# Mutating a nanobody against YrbA

The starting design is a 120-residue nanobody set against the YrbA protein of a Gammaproteobacteria bacterium. Residues are numbered sequentially along each chain, not by an antibody scheme.

Target sequence: MSPEDVKKLIEDGVEGAEAIISGEGCSLEATIISDVFEGKSMLAEQKMVYATVNHLIQSGELHALGIKAYTQAEWDEQQGG

Starting design: EVQLVESGGGLVQAGGSLRLSCAASGFTSGIANAYWYRQAPGKEREWVAAIILEDMPGYADSVKGRFTISRDNSKNTVYLQMNSLKPEDTAVYYCNVRVFGGRRISRDYWGQGTQVTVSS

Modelled complex:
């Protein structure tokens, strides 16, 4: 399992998503940008993302995954300044 | 303010069982993922198990089929049921909890650890 594998799984499984993966080994962080998050609860967002990598969690290949979810507008504001 | 207290460690004979608890206090709201790690003398800390959200568990190969992670949200407590214990399971066991305060806000908390000693 590589960070690229995790990136692809998230981007394929979350509508319109761009995923940026950081971290090392089996404990990773994902920044995910998609307008699909608009109007969703935090729990719904987390469930949506973890579903894409559940098989890696269950197999023990992925130990931890942190998630930071943004809409495109939120991401653009974060990058401003 | 979140505080974590592990309990349930001790001395047990090989083949025995222990149940570790990780009680969280100061937990108001948000989503928590929980993890167990362990560290044996002279070794690096290793990941043992995770429970993601409510019911998505994962285990290290060395403990699969012997250990079960679970949680009781009504008590704000995470458990590690350890069966068929072996001397190589001897370690300090640490609870790690990740609490989400918002979509992009998380805080990572660790307990002080509980010693598990498995004698042959």
């Amino acid at each position: 399992m590589s960070p690229e594998d995790v990136k692809k799984l998230i981007e394929d499984g979350v509508e319109g998503a761009e995923a940026i993966i950081s971290g090392e080994g089996c404990s990773l962080e994902a920044t995910i940008i998609s307008d699909v998050f608009e109007g969703k609860s935090m729990l719904a967002e987390q469930k949506m993302v973890y579903a894409t990598v559940n098989h890696l969690i269950q197999s023990g290949e992925l130990h931890a995954l942190g998630i930071k979810a943004y809409t495109q507008a939120e991401w653009d504001e974060q990058q401003g300044g | 303010e979140v505080q974590l207290v592990e309990s349930g460690g001790g001395l047990v004979q090989a083949g025995g069982s222990l149940r570790l608890s990780c009680a969280a206090s100061g937990f108001t709201s948000g989503i928590a993922n929980a993890y167990w790690y362990r560290q044996a003398p002279g070794k690096e800390r290793e990941w043992v198990a995770a429970i993601i959200l409510e019911d998505m568990p994962g285990y290290a190969d060395s403990v699969k089929g012997r250990f079960t992670i679970s949680r009781d949200n009504s008590k704000n407590t995470v458990y590690l049921q350890m069966n068929s214990l072996k001397p190589e399971d001897t370690a300090v066991y640490y609870c790690n909890v990740r609490v989400f305060g918002g979509r992009r806000i998380s805080r990572d908390y660790w307990g002080q650890g509980t010693q598990v000693t498995v004698s042959s």

The binder's CDR2 lies along the target's helical surface, with Leu53 against Gln46, Lys47 and Tyr50, and Ile52 and Met56 against Tyr50 and Ile57. From CDR1, Asn33 hydrogen-bonds to target Tyr50, while Ile31 joins CDR3's Phe100 on target Met42. Also in CDR3, Arg103 forms salt bridges with target Glu45 and Glu74, and Arg104 with Glu74. Framework Trp47 and Lys64 meet the target around Ser59, Gly60 and His63.

Every structure and outcome here is computed, from scoring predicted interfaces, and none is measured. All mutations are in the binder, and each design is made from and compared with the template, the best design so far.

## Tyr35Trp, Gly58Ala and Phe100Met

With Tyr35Trp, Gly58Ala and Phe100Met, the design is predicted to bind far worse. No reliable pose emerges. In the template, Tyr35 rests on target Ala64 and Phe100 on Met42, while Gly58 grazes Ile57 and Gln58. Crowding from tryptophan or loss of the phenyl ring could be responsible.

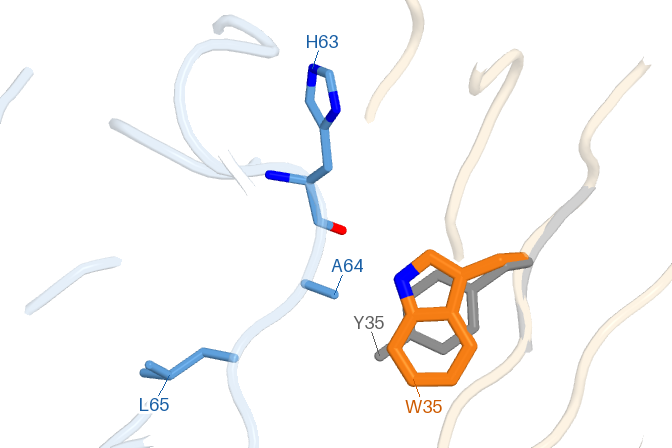
Tyr35Trp, laid onto the template's pose near target His63, Ala64 and Leu65, with the old side chain gray, the new one orange and target residues blue. Dashes in these pictures mark polar contacts in a single prediction; the text counts only contacts that most of the models share.

## Arg98Ser and Arg104Lys

Arg98Ser with Arg104Lys makes predicted binding much weaker. The complex cannot be modelled with confidence. Arg98 only brushes target Gly66, but Arg104 lies against Lys68, Ala69 and Tyr70, bonds to the Ala69 backbone and pairs with Glu74. Lysine keeps the charge but lacks arginine's broad hydrogen-bonding group, which may matter here.

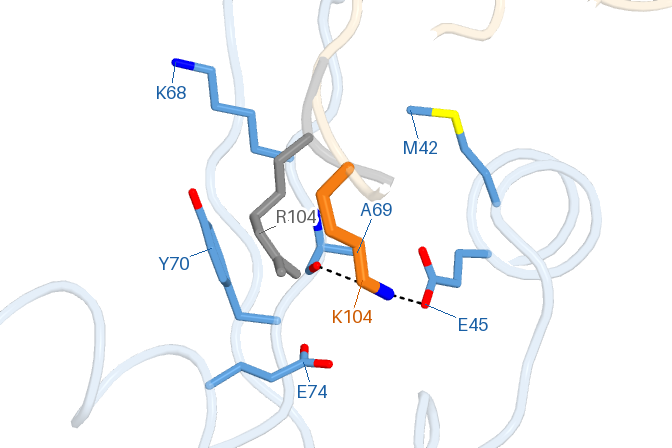
Arg104Lys beside target Glu45, Lys68, Ala69, Tyr70 and Glu74.

## Leu53Ile, Pro57Asp and Gly58His

Combining Leu53Ile, Pro57Asp and Gly58His gives a design that is far inferior by the score. Its placement is uncertain. Isoleucine branches nearer the backbone than leucine and may fit less well against target Gln46, Lys47 and Tyr50. The other mutations alter lightly contacting residues but could reshape CDR2.

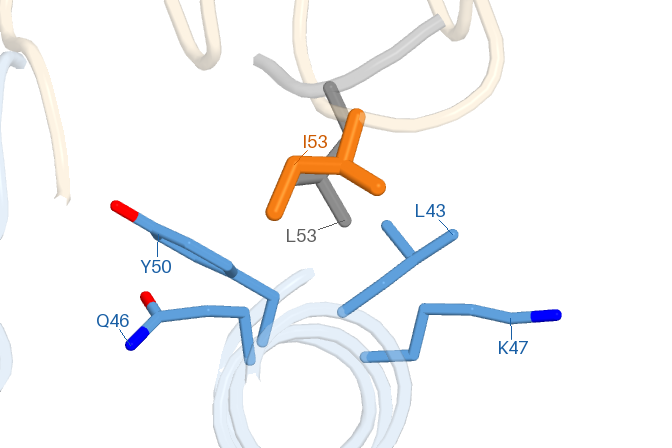
Leu53Ile among target Leu43, Gln46, Lys47 and Tyr50.

## Tyr59Val and Arg104Tyr

Predicted binding is reduced by Tyr59Val and Arg104Tyr. Tyr104 still lies against target Lys68 and Tyr70, but the Glu74 salt bridge and Ala69 hydrogen bond disappear, and Val59 makes no lasting contact. Binder Ile105 gains contact with target Gln46, while Arg103 stops packing against Glu45. The lost polar bonds are a plausible cause.

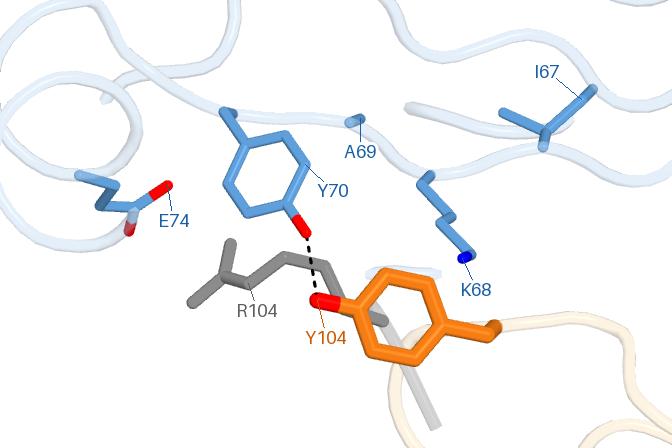
Arg104Tyr near target Lys68, Ala69, Tyr70 and Glu74.

## Ile31Tyr, Met56Asn and Arg98Thr

The modelled interface deteriorates sharply with Ile31Tyr, Met56Asn and Arg98Thr. No dependable pose remains. Asparagine puts a short polar group where methionine covered target Tyr50, Asn54 and Ile57, and tyrosine adds bulk beside Met42 and Leu43. Either could hurt, as could losing Arg98.

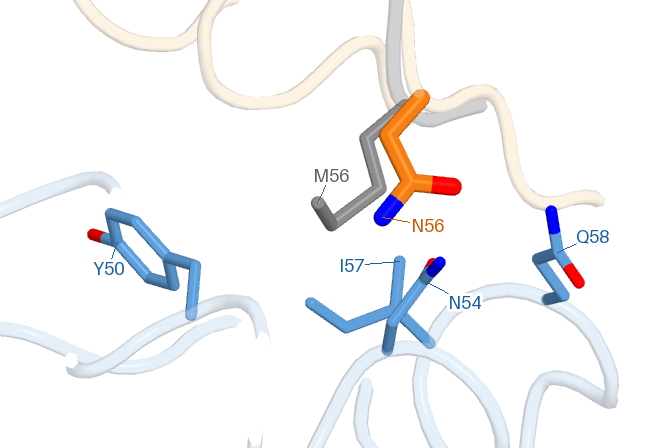
Met56Asn, overlaid on the template's pose, with target Tyr50, Asn54, Ile57 and Gln58.

## Ile31Leu, Leu53Trp and Tyr59Ser

A design carrying Ile31Leu, Leu53Trp and Tyr59Ser is predicted to bind much worse. It finds no convincing position. Tryptophan may be too large for leucine's place against target Gln46, Lys47 and Tyr50, although the mutations at 31 and 59 could contribute.

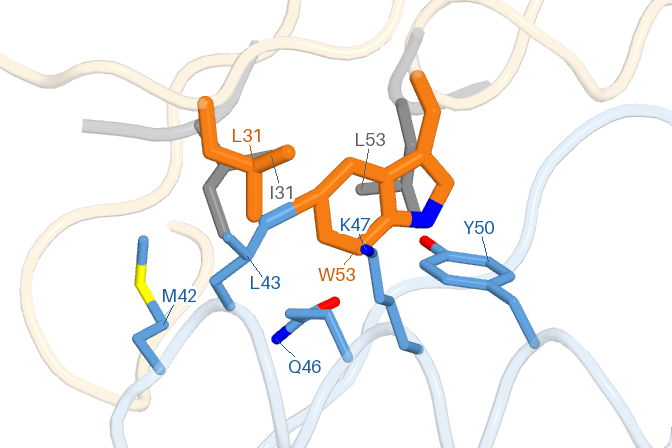
Leu53Trp and Ile31Leu near target Met42, Leu43, Gln46, Lys47 and Tyr50.

## Leu53Asp, Arg98Tyr and Arg103Lys

Leu53Asp, Arg98Tyr and Arg103Lys together are far inferior by the score. The pose is again unreliable. Aspartate puts a charge where leucine packed against the target helix, and lysine may not reproduce Arg103's bridges to target Glu45 and Glu74. The effect of Tyr98 cannot be separated from these.

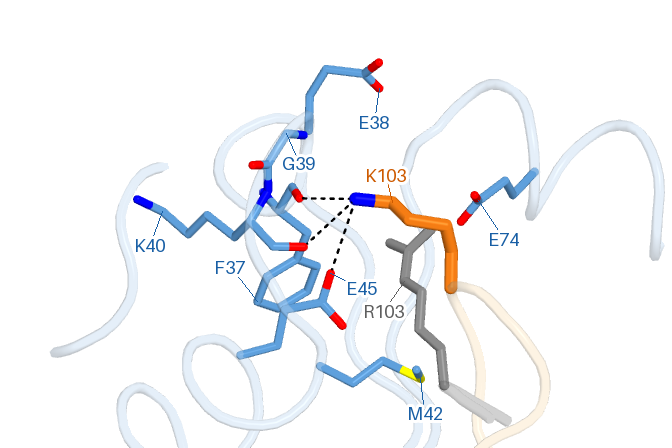
Arg103Lys near target Met42, Glu45 and Glu74.

## Tyr59Leu and Gly102Ser

With Tyr59Leu and Gly102Ser, predicted binding is stronger. Leu59 lightly touches target Ile57 and Gln58 as well as Ser59 and Gly60, which tyrosine already reached. Ser102 skims target Met42, as glycine did. These faint contacts do not explain the gain. This design becomes the template, and both mutations carry forward.

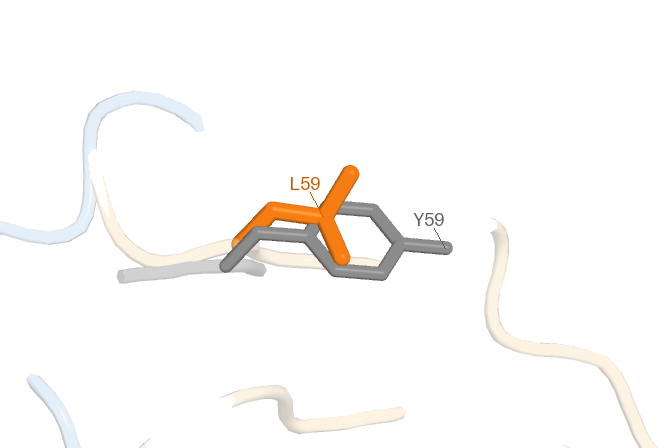
Tyr59Leu, with no target residue close enough to be drawn.

## Ala50Ser and Arg103Lys

Adding Ala50Ser and Arg103Lys gives a design predicted to bind worse. Ser50 gains a hydrogen bond to the backbone of target His63. Lys103, however, merely grazes Met42, giving up arginine's salt bridges to Glu45 and Glu74 and a backbone hydrogen bond with Ala69. Contact with target Leu43 passes from binder Ile31 to Leu53. The losses at 103 probably outweigh the new bond.

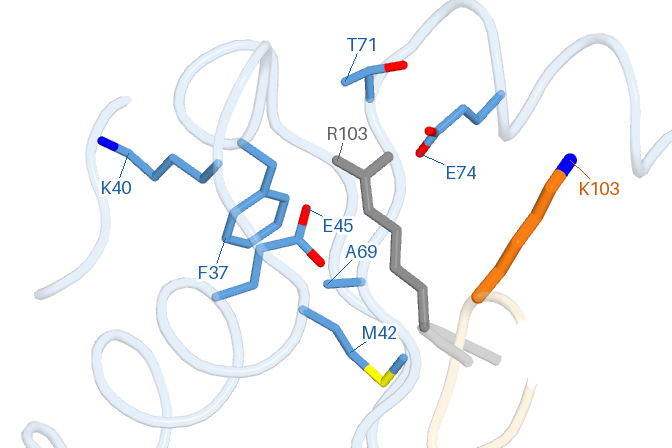
Arg103Lys with target Met42, Glu45, Ala69 and Glu74.

## Met56Val, Pro57Thr and Ile105Asp

Met56Val, Pro57Thr and Ile105Asp leave predicted binding essentially unchanged. Val56 keeps methionine's contacts with target Asn54 and Ile57 and trades Tyr50 for Gln58. Thr57 stays peripheral, and position 105 has no stable contact before or after. Binder Glu54 now meets target Lys47, and Leu53 takes over Leu43 from Ile31. These exchanges appear to balance, and the template stays.

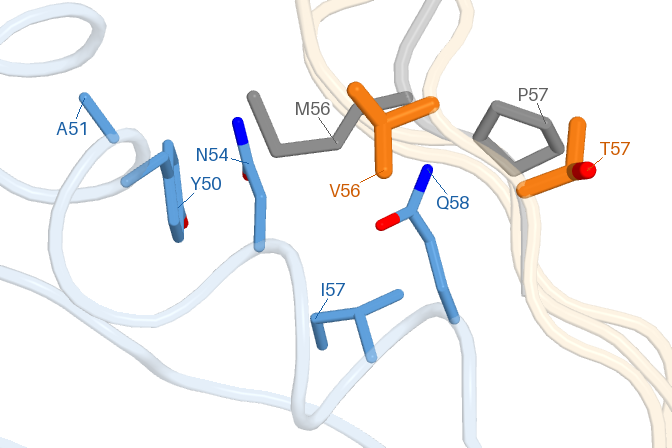
Met56Val and Pro57Thr beside target Tyr50, Asn54, Ile57 and Gln58.

## Ala50Leu and Arg103Trp

Under Ala50Leu and Arg103Trp, the modelled interface deteriorates badly. No trustworthy pose is found. Tryptophan cannot form arginine's salt bridges with target Glu45 and Glu74, and leucine may crowd His63, which alanine only just reached.

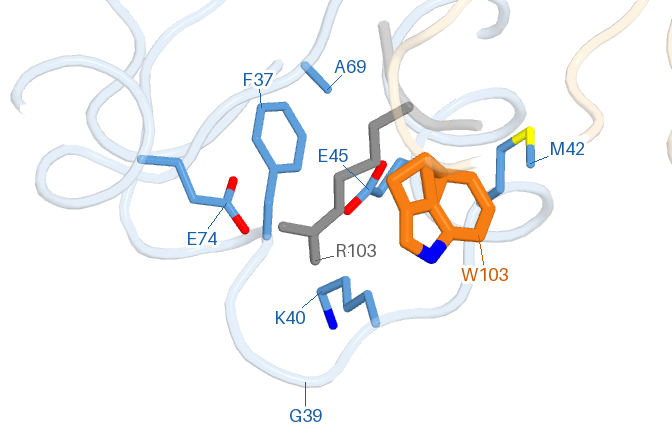
Arg103Trp near target Met42, Glu45, Ala69 and Glu74.

## Tyr35Thr, Ile52Val and Phe100His

Predicted binding is greatly reduced with Tyr35Thr, Ile52Val and Phe100His. The binder's position becomes uncertain. Smaller side chains now face target Ala64 and the Tyr50 and Ile57 pair, and a more polar ring faces Met42. Thinning all these nonpolar contacts at once may be too much.

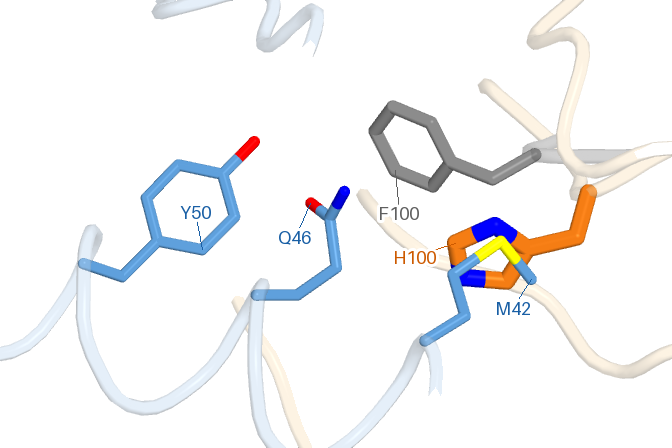
Phe100His, superposed on the template's pose, near target Met42, Gln46 and Tyr50.

## Met56Val, Pro57Thr and Ser106Leu

The design with Met56Val, Pro57Thr and Ser106Leu is superior by the score. Leu106 settles against target Met42, where serine had no stable contact. Val56 again covers target Asn54, Ile57 and Gln58, and Thr57 stays peripheral. Elsewhere, binder Asn33 packs against target Tyr50, Glu54 meets Lys47, and Leu53 replaces Ile31 on Leu43. Arg103 withdraws from target Glu45 and Ala69.

The same CDR2 mutations brought no gain alongside Ile105Asp, which points to Leu106 and its nonpolar contact, although it is never tested alone. All three mutations enter the template.

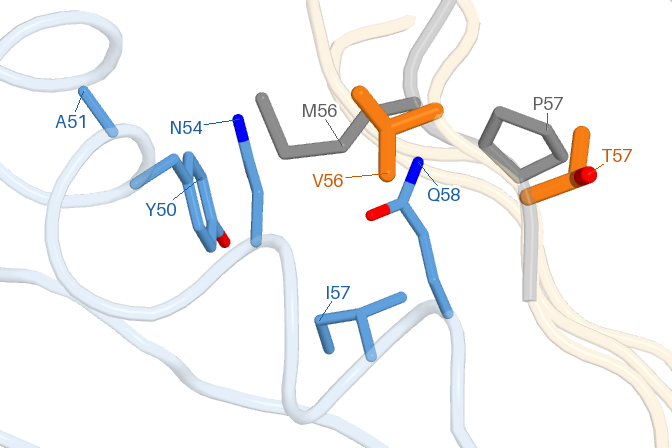
Met56Val and Pro57Thr with target Tyr50, Asn54, Ile57 and Gln58.

## Val56Asn and Gly101Trp

Val56Asn and Gly101Trp make predicted binding far weaker. Asn56 keeps target Asn54 and hydrogen-bonds to Gln58, but loses valine's contact with Ile57. Trp101 finds no lasting partner, whereas glycine brushed target Met42. Uncovering Ile57 may be costly, and replacing glycine may strain CDR3.

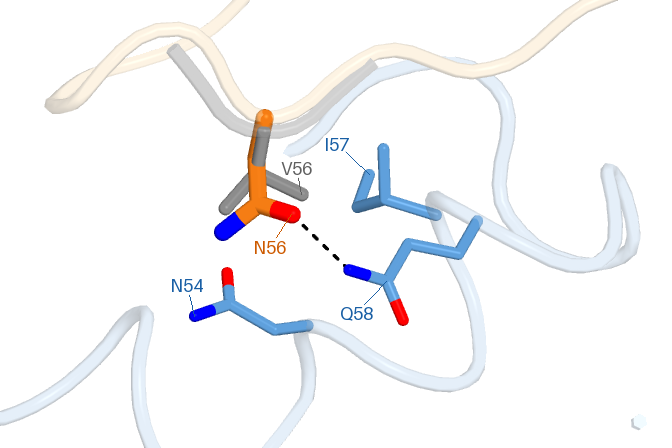
Val56Asn facing target Asn54, Ile57 and Gln58.

## Leu53Ser, Glu54Trp and Val56Ser

With Leu53Ser, Glu54Trp and Val56Ser, the design is predicted to bind far worse. It has no credible pose. The serines strip nonpolar bulk from positions covering target Leu43, Tyr50 and Ile57, while tryptophan removes Glu54's salt bridge to target Lys47. Much of CDR2's hold is probably lost.

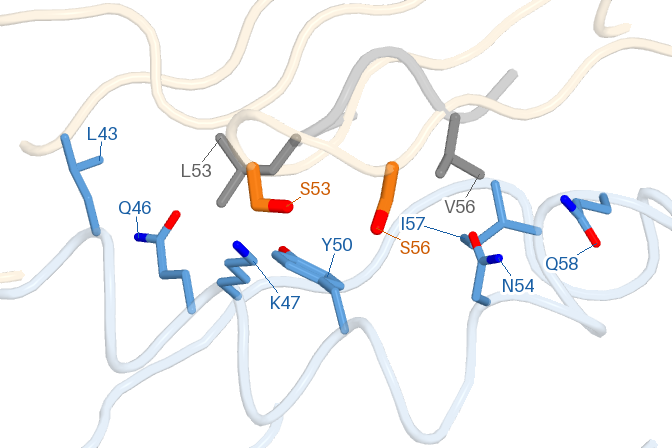
Leu53Ser and Val56Ser along target Leu43, Lys47, Tyr50, Asn54 and Ile57.

## Asn33Trp, Leu59His and Phe100Asp

Asn33Trp, Leu59His and Phe100Asp leave the design much inferior by the score. The pose is unresolved. Tryptophan replaces the compact hydrogen-bonding partner of target Tyr50, and aspartate brings charge to the nonpolar Met42 and Leu43. Both seem likelier causes than the mutation of Leu59, which only skims target Gly60.

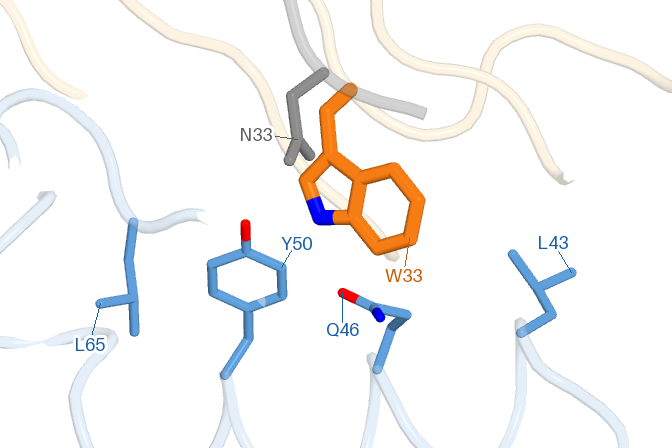
Asn33Trp near target Leu43, Gln46, Tyr50 and Leu65.

## Ile52Met, Arg103Leu and Leu106Tyr

The modelled interface deteriorates greatly with Ile52Met, Arg103Leu and Leu106Tyr. Met52 keeps contact with target Tyr50 and Ile57, and Leu103 loses arginine's faint touch on Met42. Tyr106 leaves Met42, hydrogen-bonding to target Gln46 and Tyr50 and lying against Gln46, Gly66 and Ile67. Uncovering Met42 may cost more than these bonds return, but the contacts do not clearly explain so large a drop.

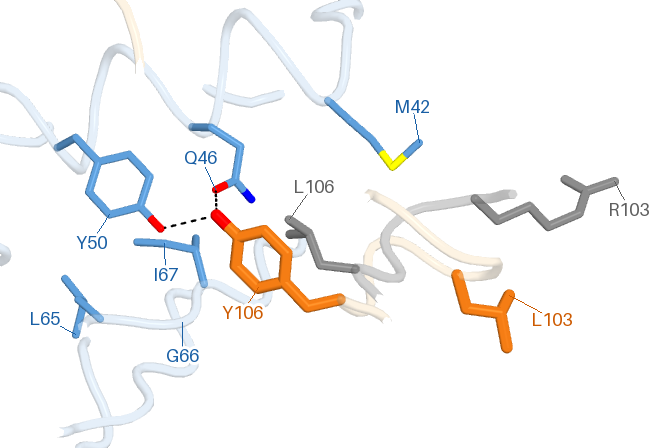
Leu106Tyr and Arg103Leu with target Met42, Gln46, Tyr50, Gly66 and Ile67.

## The resulting design

The best design overall carries Met56Val, Pro57Thr, Tyr59Leu, Gly102Ser and Ser106Leu. It is predicted to bind far better than the start, with a confidently modelled interface.

Final sequence: EVQLVESGGGLVQAGGSLRLSCAASGFTSGIANAYWYRQAPGKEREWVAAIILEDVTGLADSVKGRFTISRDNSKNTVYLQMNSLKPEDTAVYYCNVRVFGSRRILRDYWGQGTQVTVSS

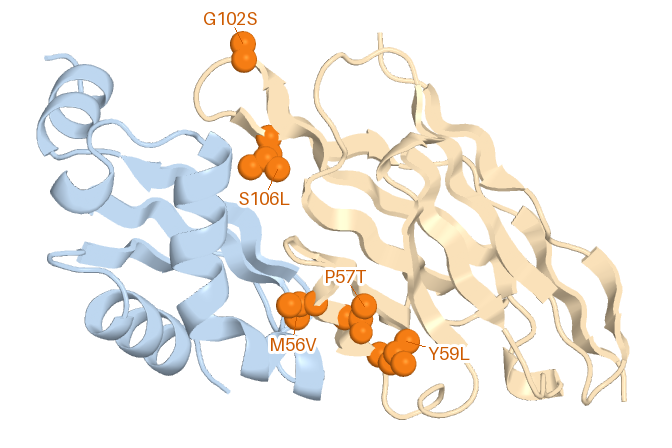
The whole final complex, target pale blue and binder pale orange, with side chains that differ from the start as orange spheres.

## What the predictions favor against YrbA

The predictions favor nonpolar cover along the target's helical surface. Binder Phe100 and Leu106 sit on target Met42, Leu53 spans Leu43 to Tyr50, and Ile52 and Val56 cover Ile57. A compact Asn33 hydrogen-bonds to target Tyr50, while Tyr35 and Trp47 rest on target Ala64 and His63 respectively.

They also favor complementary charges around that core. In the final model, binder Arg104 bridges target Glu45 and Glu74 and bonds to the Ala69 backbone, Arg98 pairs with target Glu29, and Glu54 with target Lys47.

Designs that replace the CDR3 arginines, even with lysine, or put polar side chains at binder positions 53, 56 or 100 are all predicted to bind worse, as are those that introduce tryptophan. New hydrogen bonds do not rescue designs that also give up packing or salt bridges. Because mutations always come in groups, these are patterns to be wary of rather than proven effects of single residues.